Editing a minibinder against a phosphoribosyltransferase

The target was a phosphoribosyltransferase, or possibly one domain of it. Its binding site combined a helical face, the loops beside that face and an exposed edge of β-strand.

Target sequence: MKTFTESMLNQCRKYMFSFFDYLPTKYKASARDWQVRKFVWSFKDGKCAVSAAQLVAKKIREQFGTSASDMVFVCIPASSQRKNEIRYKEFSAEVARLSGVQNGYDHITVEGERLAIHESKPGKHVNNVEVINLDKDYFKGKKVLVFDDVITRGFSYARFACHLEMLGASVLGGMFLAKTLFV

Starting binder, a 90-residue miniprotein: SLEEFIEEILKHFGFEGSEFYELVKRLAKELLRKLQDRGFSEEDIMIILVFFIKDSKNTPNFEELLEEYIEEVDEMGSSFSGRRKFKPLE

All structures and outcomes here were computed, and none was confirmed by experiment.

In the starting complex, the binder's first and third helices lay against target Phe4, Thr5, Met8, Leu9 and Cys12. Its third and fourth helices surrounded target Phe155 with hydrophobic side chains and offered acidic ones to target Arg153 and Arg159. Near its C-terminus, the binder formed a strand that paired with the target backbone from Glu130 to Lys136. Each trial made an edit to the best design so far, called the reference, and was judged against it.

Trial 1. The R83Y variant showed essentially unchanged predicted binding to the target. Binder Arg83, in the loop leading into the strand, had rested against target Arg114 and Asn128. Tyrosine lay against target Val129 instead and kept the backbone hydrogen bond to target Glu130, a bond that needs no particular side chain. Some contacts elsewhere disappeared at no evident cost, including the salt bridge from binder Glu43 to target Arg159. The edit was not kept.

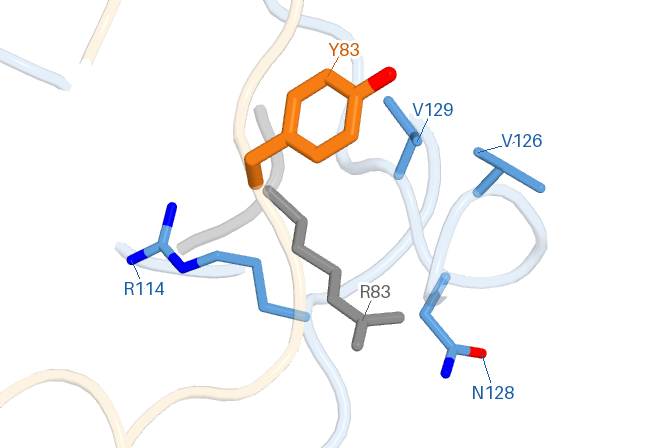
R83Y is shown with the old side chain in gray, the new one in orange, and target Arg114, Val126, Asn128 and Val129 in blue. Each close-up shows one of several predicted models, with close polar atoms joined by dashes; some don't hold up in repeat predictions, and the text doesn't count them.

Trial 2. For the I47Y variant, the result was a large loss of predicted binding relative to the reference. Binder Ile47, on the third helix, had sat among target Phe4, Met8, Phe155 and Arg159. Tyrosine reached target Ala158 and Cys162 but gave up Phe155, and binder Phe51 lost contact with target Met8. The longer, polar-tipped ring probably fitted poorly in a space suited to a compact hydrophobic group. New contacts elsewhere did not compensate, and Ile47 stayed.

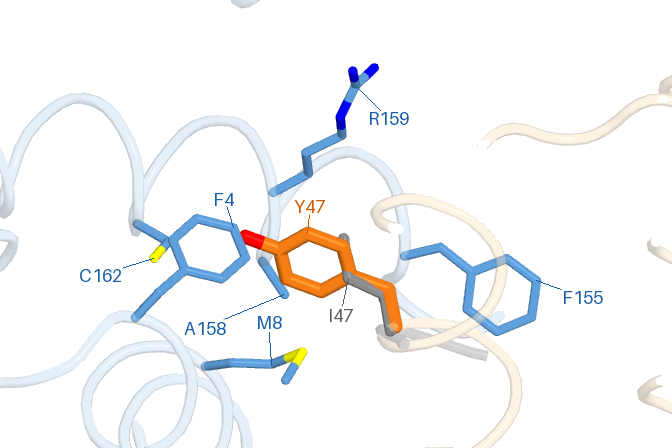
I47Y is shown with target Phe4, Met8, Phe155, Ala158, Arg159 and Cys162.

Trial 3. In the R83F variant, the modelled interaction with the target was preserved. Phenylalanine lost the loop arginine's packing against target Arg114 and Asn128, leaving only the backbone hydrogen bond to target Glu130. As with tyrosine, this suggested that the original side-chain contacts added little. The reference did not change.

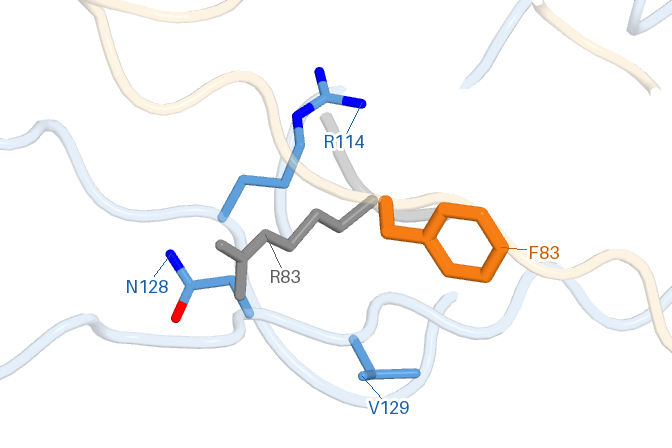
R83F is shown with target Arg114, Asn128 and Val129.

Trial 4. With Y69H, the binder was predicted to bind the target much less readily. Binder Tyr69, on the fourth helix, had packed against target Arg153 and Phe155. Histidine still touched both, and binder Glu72 gained contact with Phe155, so the contacts alone did not explain the loss. A smaller, more polar ring may have covered this surface less effectively. The edit was discarded.

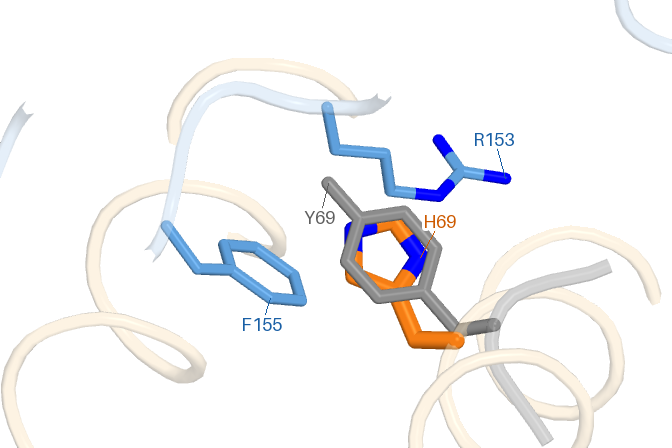
Y69H is shown with target Arg153 and Phe155.

Trial 5. For the binder in complex with the target, I48V was computed to be an affinity-neutral change. Binder Ile48, on the third helix, had touched target Phe155, and valine did the same. Valine is one carbon smaller but still branched and hydrophobic, which apparently sufficed here. With no gain, the reference retained isoleucine.

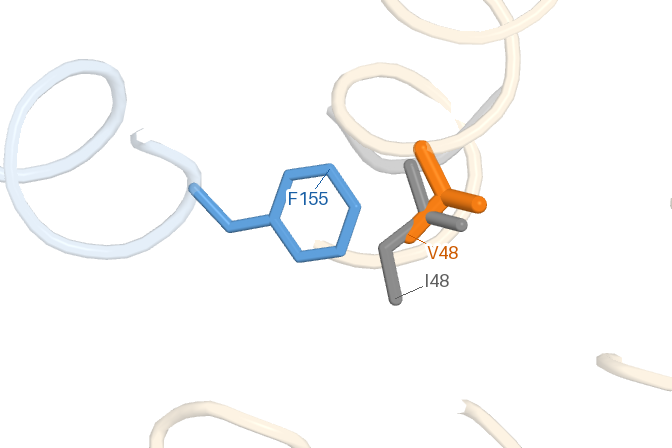
I48V is shown with target Phe155.

Trial 6. The E43S variant showed reduced predicted binding to the target. Binder Glu43, early in the third helix, had packed against target Phe4 and His163, hydrogen-bonded to His163 and formed a salt bridge with target Arg159. The short serine kept only the Phe4 contact. Because the salt bridge had vanished harmlessly in trials 1 and 3, losing His163 was the likelier cause, although nearby packing also shifted. Glu43 stayed.

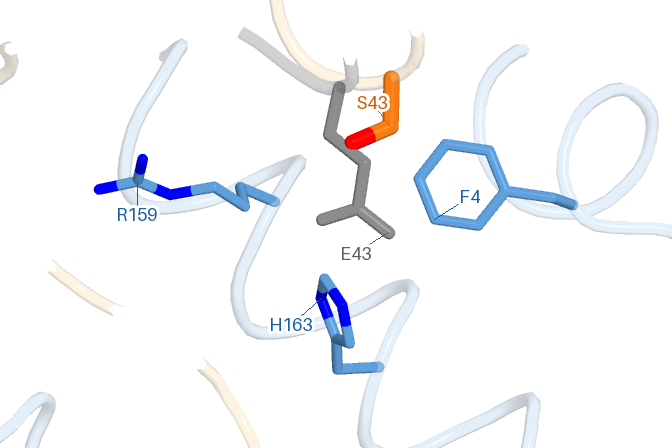
E43S is shown with target Phe4, Arg159 and His163.

Trial 7. For the D55L variant, computed binding fell far below that of the reference. Binder Asp55, on the third helix, had formed a salt bridge with target Arg153, whereas leucine found no lasting partner on the target. Replacing a carboxylate with a hydrocarbon probably left the arginine's charge less well balanced. Binder Glu43 also lost its links to target Arg159 and His163, so the damage may have extended beyond the edited site. The edit was dropped.

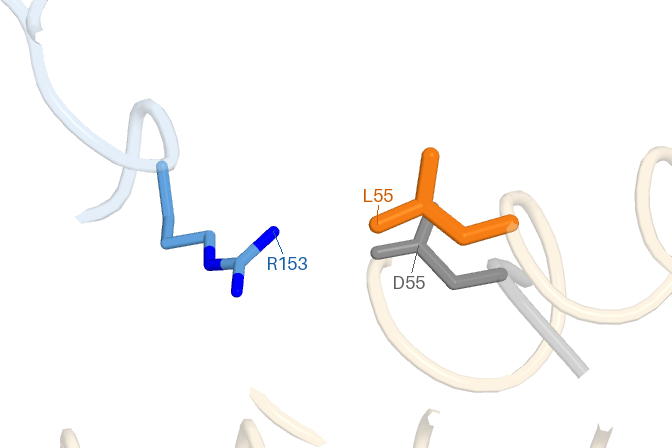
D55L is shown with target Arg153.

Trial 8. In the S81E variant, the predicted interaction with the target held at about the same strength. Binder Ser81, in the loop before the strand, had only grazed target Arg159. Glutamate brushed target Arg114, Ser156 and Arg159 without forming a salt bridge. Merely placing a negative charge near arginines was apparently not enough to help, and the edit was not adopted.

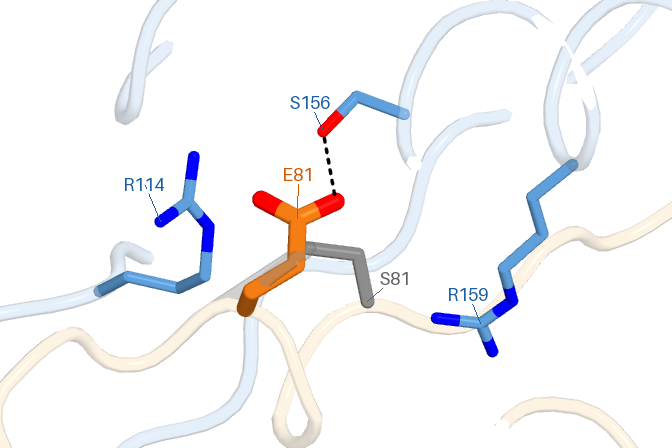
S81E is shown with target Arg114, Ser156 and Arg159.

Trial 9. With E72L, the binder was expected to bind the target less readily. Binder Glu72, on the fourth helix, had lain against target Arg153 and Phe182 and formed a salt bridge with that arginine. Leucine touched Arg153 and target Phe155 but could not pair with the charge. Binder Tyr69 also lost its packing on both residues, and binder Glu75 lost its salt bridge to target Lys26. The missing charge, the disturbed neighbours or both could have been responsible. Glu72 stayed.

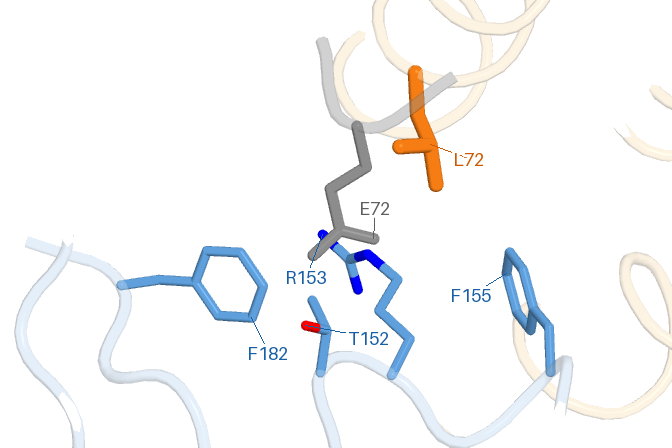
E72L is shown with target Thr152, Arg153, Phe155 and Phe182.

Trial 10. In the modelled complex, D44S was an affinity-neutral change. Binder Asp44, on the third helix, had formed a salt bridge with target Arg159, which serine scarcely reached. Set beside trials 7 and 9, this suggested that salt bridges were not all of equal value, with those to target Arg153 mattering more than those to Arg159. The reference remained the starting design.

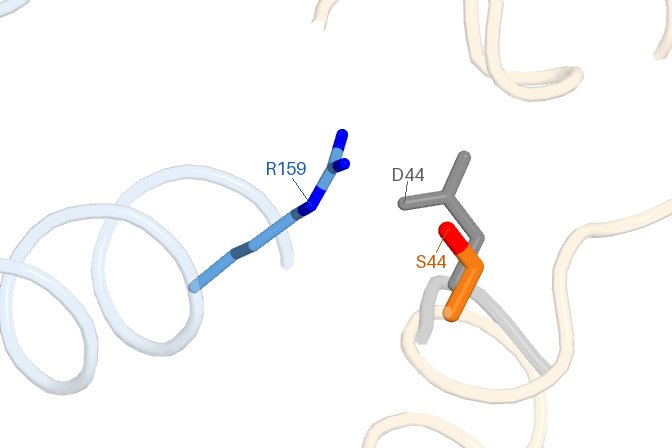
D44S is shown with target Arg159.

Trial 11. The E43W variant showed weaker computed binding to the target. Unlike serine at this third-helix position, tryptophan kept the packing against both target Phe4 and His163. It nevertheless lost the hydrogen bond to His163 and the salt bridge to target Arg159. Since a small and a large replacement both fell short, glutamate's polar bonding, probably to His163 in particular, seemed more important than filling the space. The edit was discarded.

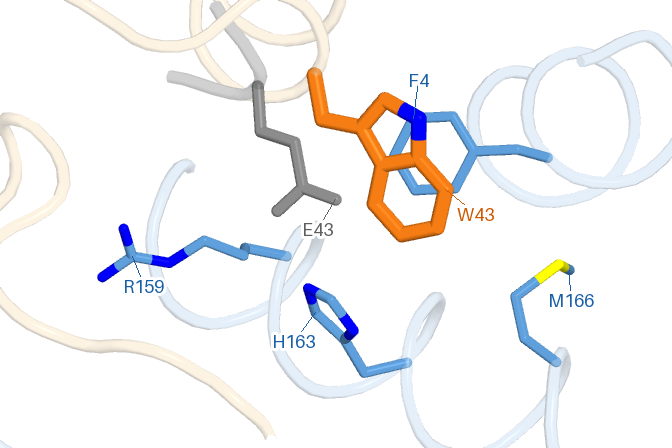
E43W is shown with target Phe4, Arg159, His163 and Met166.

Trial 12. For the R83I variant, the result was parity with the reference in predicted binding. Isoleucine gave up the arginine's packing on target Arg114 and Asn128, while its backbone kept the hydrogen bond to target Glu130 and added one to Asn128. Aromatic and branched replacements had now fared alike, consistent with a loop position that worked mainly through its backbone. Arg83 stayed.

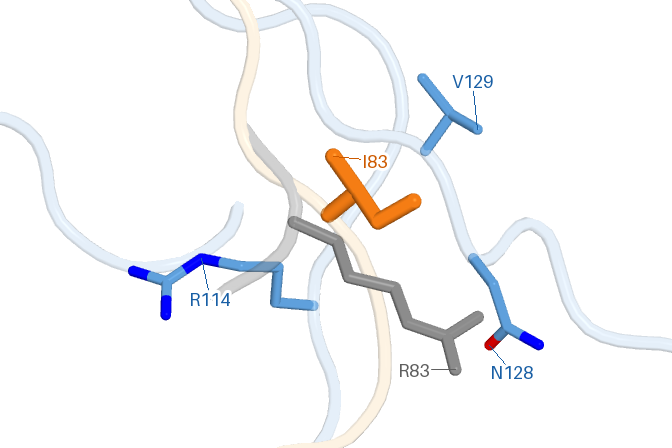
R83I is shown with target Arg114, Asn128 and Val129.

Trial 13. In the F80L variant, the computed strength of the interaction was preserved. Binder Phe80, in the same loop, had rested on target Phe155 and Ser156, whereas leucine made only glancing contact with target Arg114 and Leu115. Packing shifted elsewhere too, with binder Phe5 gaining target Met8 and binder Phe51 losing it. The loop seemed able to settle differently at little net cost. The edit was not carried forward.

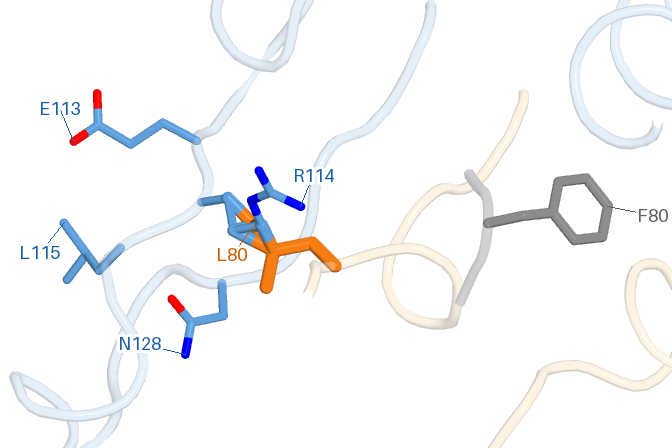
F80L is shown with the old binder superimposed on the new pose, beside target Glu113, Arg114, Leu115 and Asn128.

Trial 14. With K54Y, the binder was predicted to bind the target more readily. Binder Lys54, on the third helix, had packed against target Cys12, and tyrosine kept that partner. On the binder's first helix, Phe5 and Glu8 gained contact with target Leu9, and His12 hydrogen-bonded to the Leu9 backbone. The aromatic ring may have covered the cysteine better than a flexible, charged lysine and helped the neighbouring helix settle. This variant became the reference.

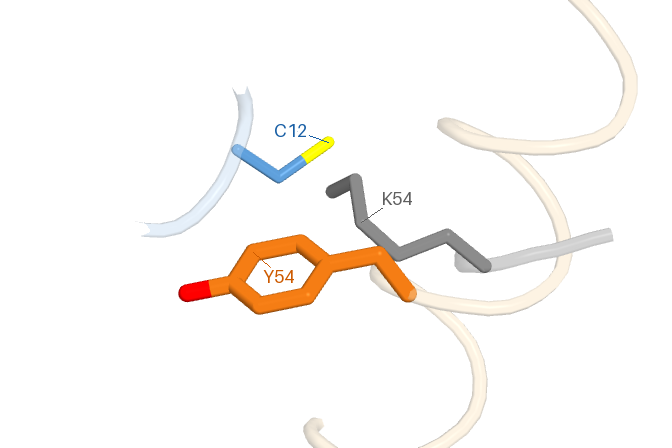
K54Y is shown with target Cys12.

Trial 15. For the binder now carrying Tyr54, Y69H was predicted to be an affinity-reducing change. This time histidine on the fourth helix kept contact with target Arg153 but lost target Phe155. Trial 4 had suffered even with both contacts present, so poorer coverage by the smaller, more polar ring fitted the two results better than the loss of any one contact. Tyr69 stayed.

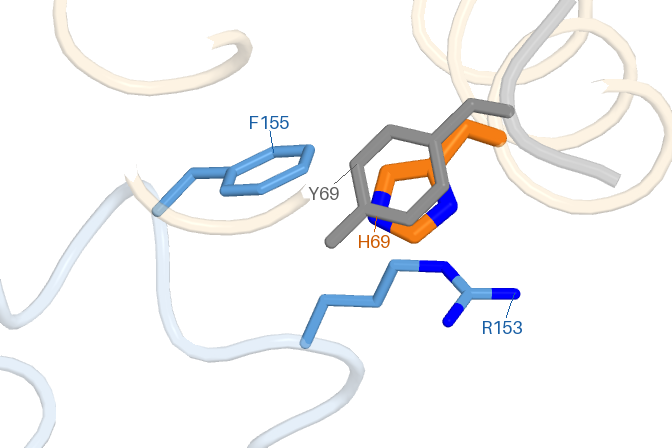
Y69H is shown beside target Arg153 and Phe155.

Trial 16. The S41I variant showed improved predicted binding to the target. Binder position 41 lay in the loop before the third helix, and neither serine nor isoleucine made persistent contact with the target. Elsewhere, binder Met46 moved from target Phe4 to Met8, the backbone of binder Phe80 gained a hydrogen bond to target Arg159, and binder Glu43 let go of that arginine. No direct contact explained the gain, though isoleucine may have altered how the helix was seated. The design carrying K54Y and S41I became the reference.

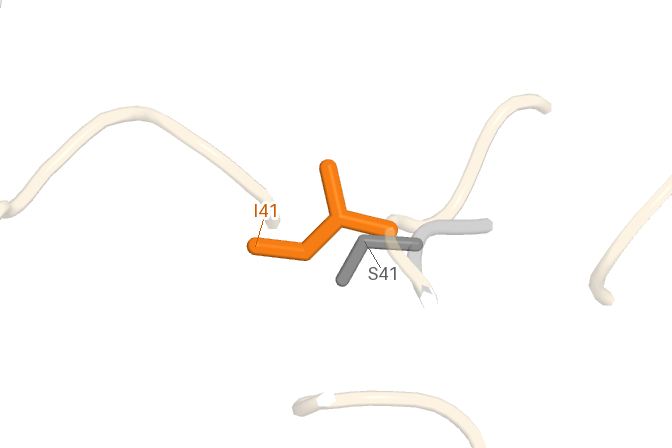
S41I is shown with no target residue near enough to be drawn.

Trial 17. For the D55E variant, predicted binding was level with the reference. Glutamate kept the salt bridge that aspartate had made from the third helix to target Arg153. Together with the large loss for leucine, this suggested that the position needed a negative charge but could accommodate an extra methylene group. Asp55 stayed.

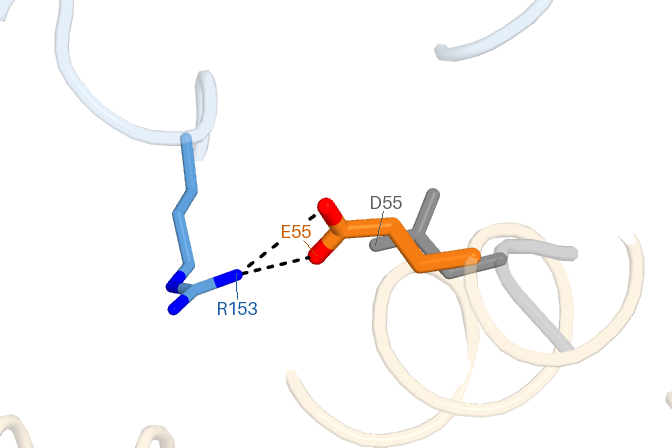
D55E is shown with target Arg153.

Trial 18. In the L89N variant, the modelled interaction with the target was about as strong as before. Binder Leu89, at the end of the strand, had packed against target Asn133 and made backbone hydrogen bonds with target Leu134 and Lys136. Asparagine touched Leu134 and kept only the backbone bond to that residue, while binder Glu90 lost its salt bridge to Lys136. The strand's tip apparently tolerated some loosening. The edit was not kept.

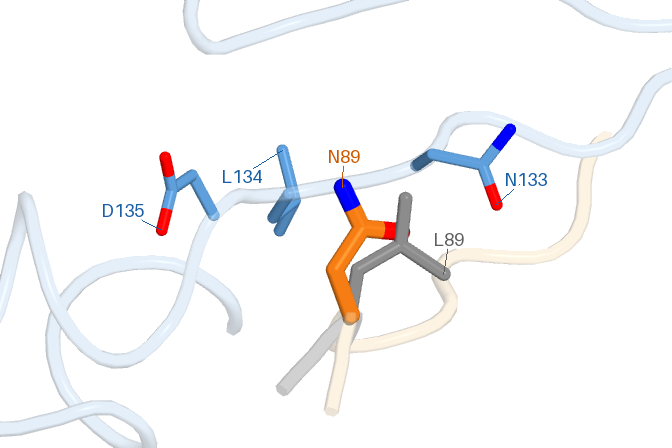
L89N is shown with target Asn133, Leu134 and Asp135.

The best design overall carried S41I and K54Y. It was predicted to bind better than the starting design, and its interface was modelled with confidence, with binder Tyr54 lying against target Cys12 and Arg13.

Final sequence: SLEEFIEEILKHFGFEGSEFYELVKRLAKELLRKLQDRGFIEEDIMIILVFFIYDSKNTPNFEELLEEYIEEVDEMGSSFSGRRKFKPLE

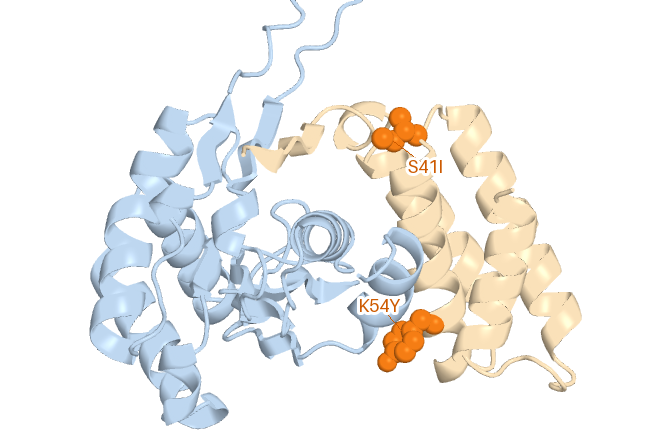
The whole final complex is shown with the target in pale blue, the binder in pale orange and the side chains that differ from the start as orange spheres.

For this target, the predictions favored hydrophobic packing around target Met8 and Phe155, bordered by acidic side chains facing target Arg153. On the binder, that meant a compact hydrophobic residue at 47, isoleucine or valine at 48, tyrosine at 69, aspartate or glutamate at 55 and glutamate at 72. They also favored glutamate at 43 within hydrogen-bonding reach of target His163, tyrosine over lysine at 54, and isoleucine over serine at 41, probably for an indirect reason. Binder Phe51 and the strand containing Arg84 and Phe86 made extensive contacts in both the starting and final complexes, although those residues were never edited.

The predictions were largely indifferent to the replacements tried at binder positions 44, 80, 81, 83 and 89. The changes they disfavored were a bulky tyrosine at 47, histidine at 69, serine or tryptophan at 43, and leucine in place of the acids at 55 and 72 that paired with target Arg153.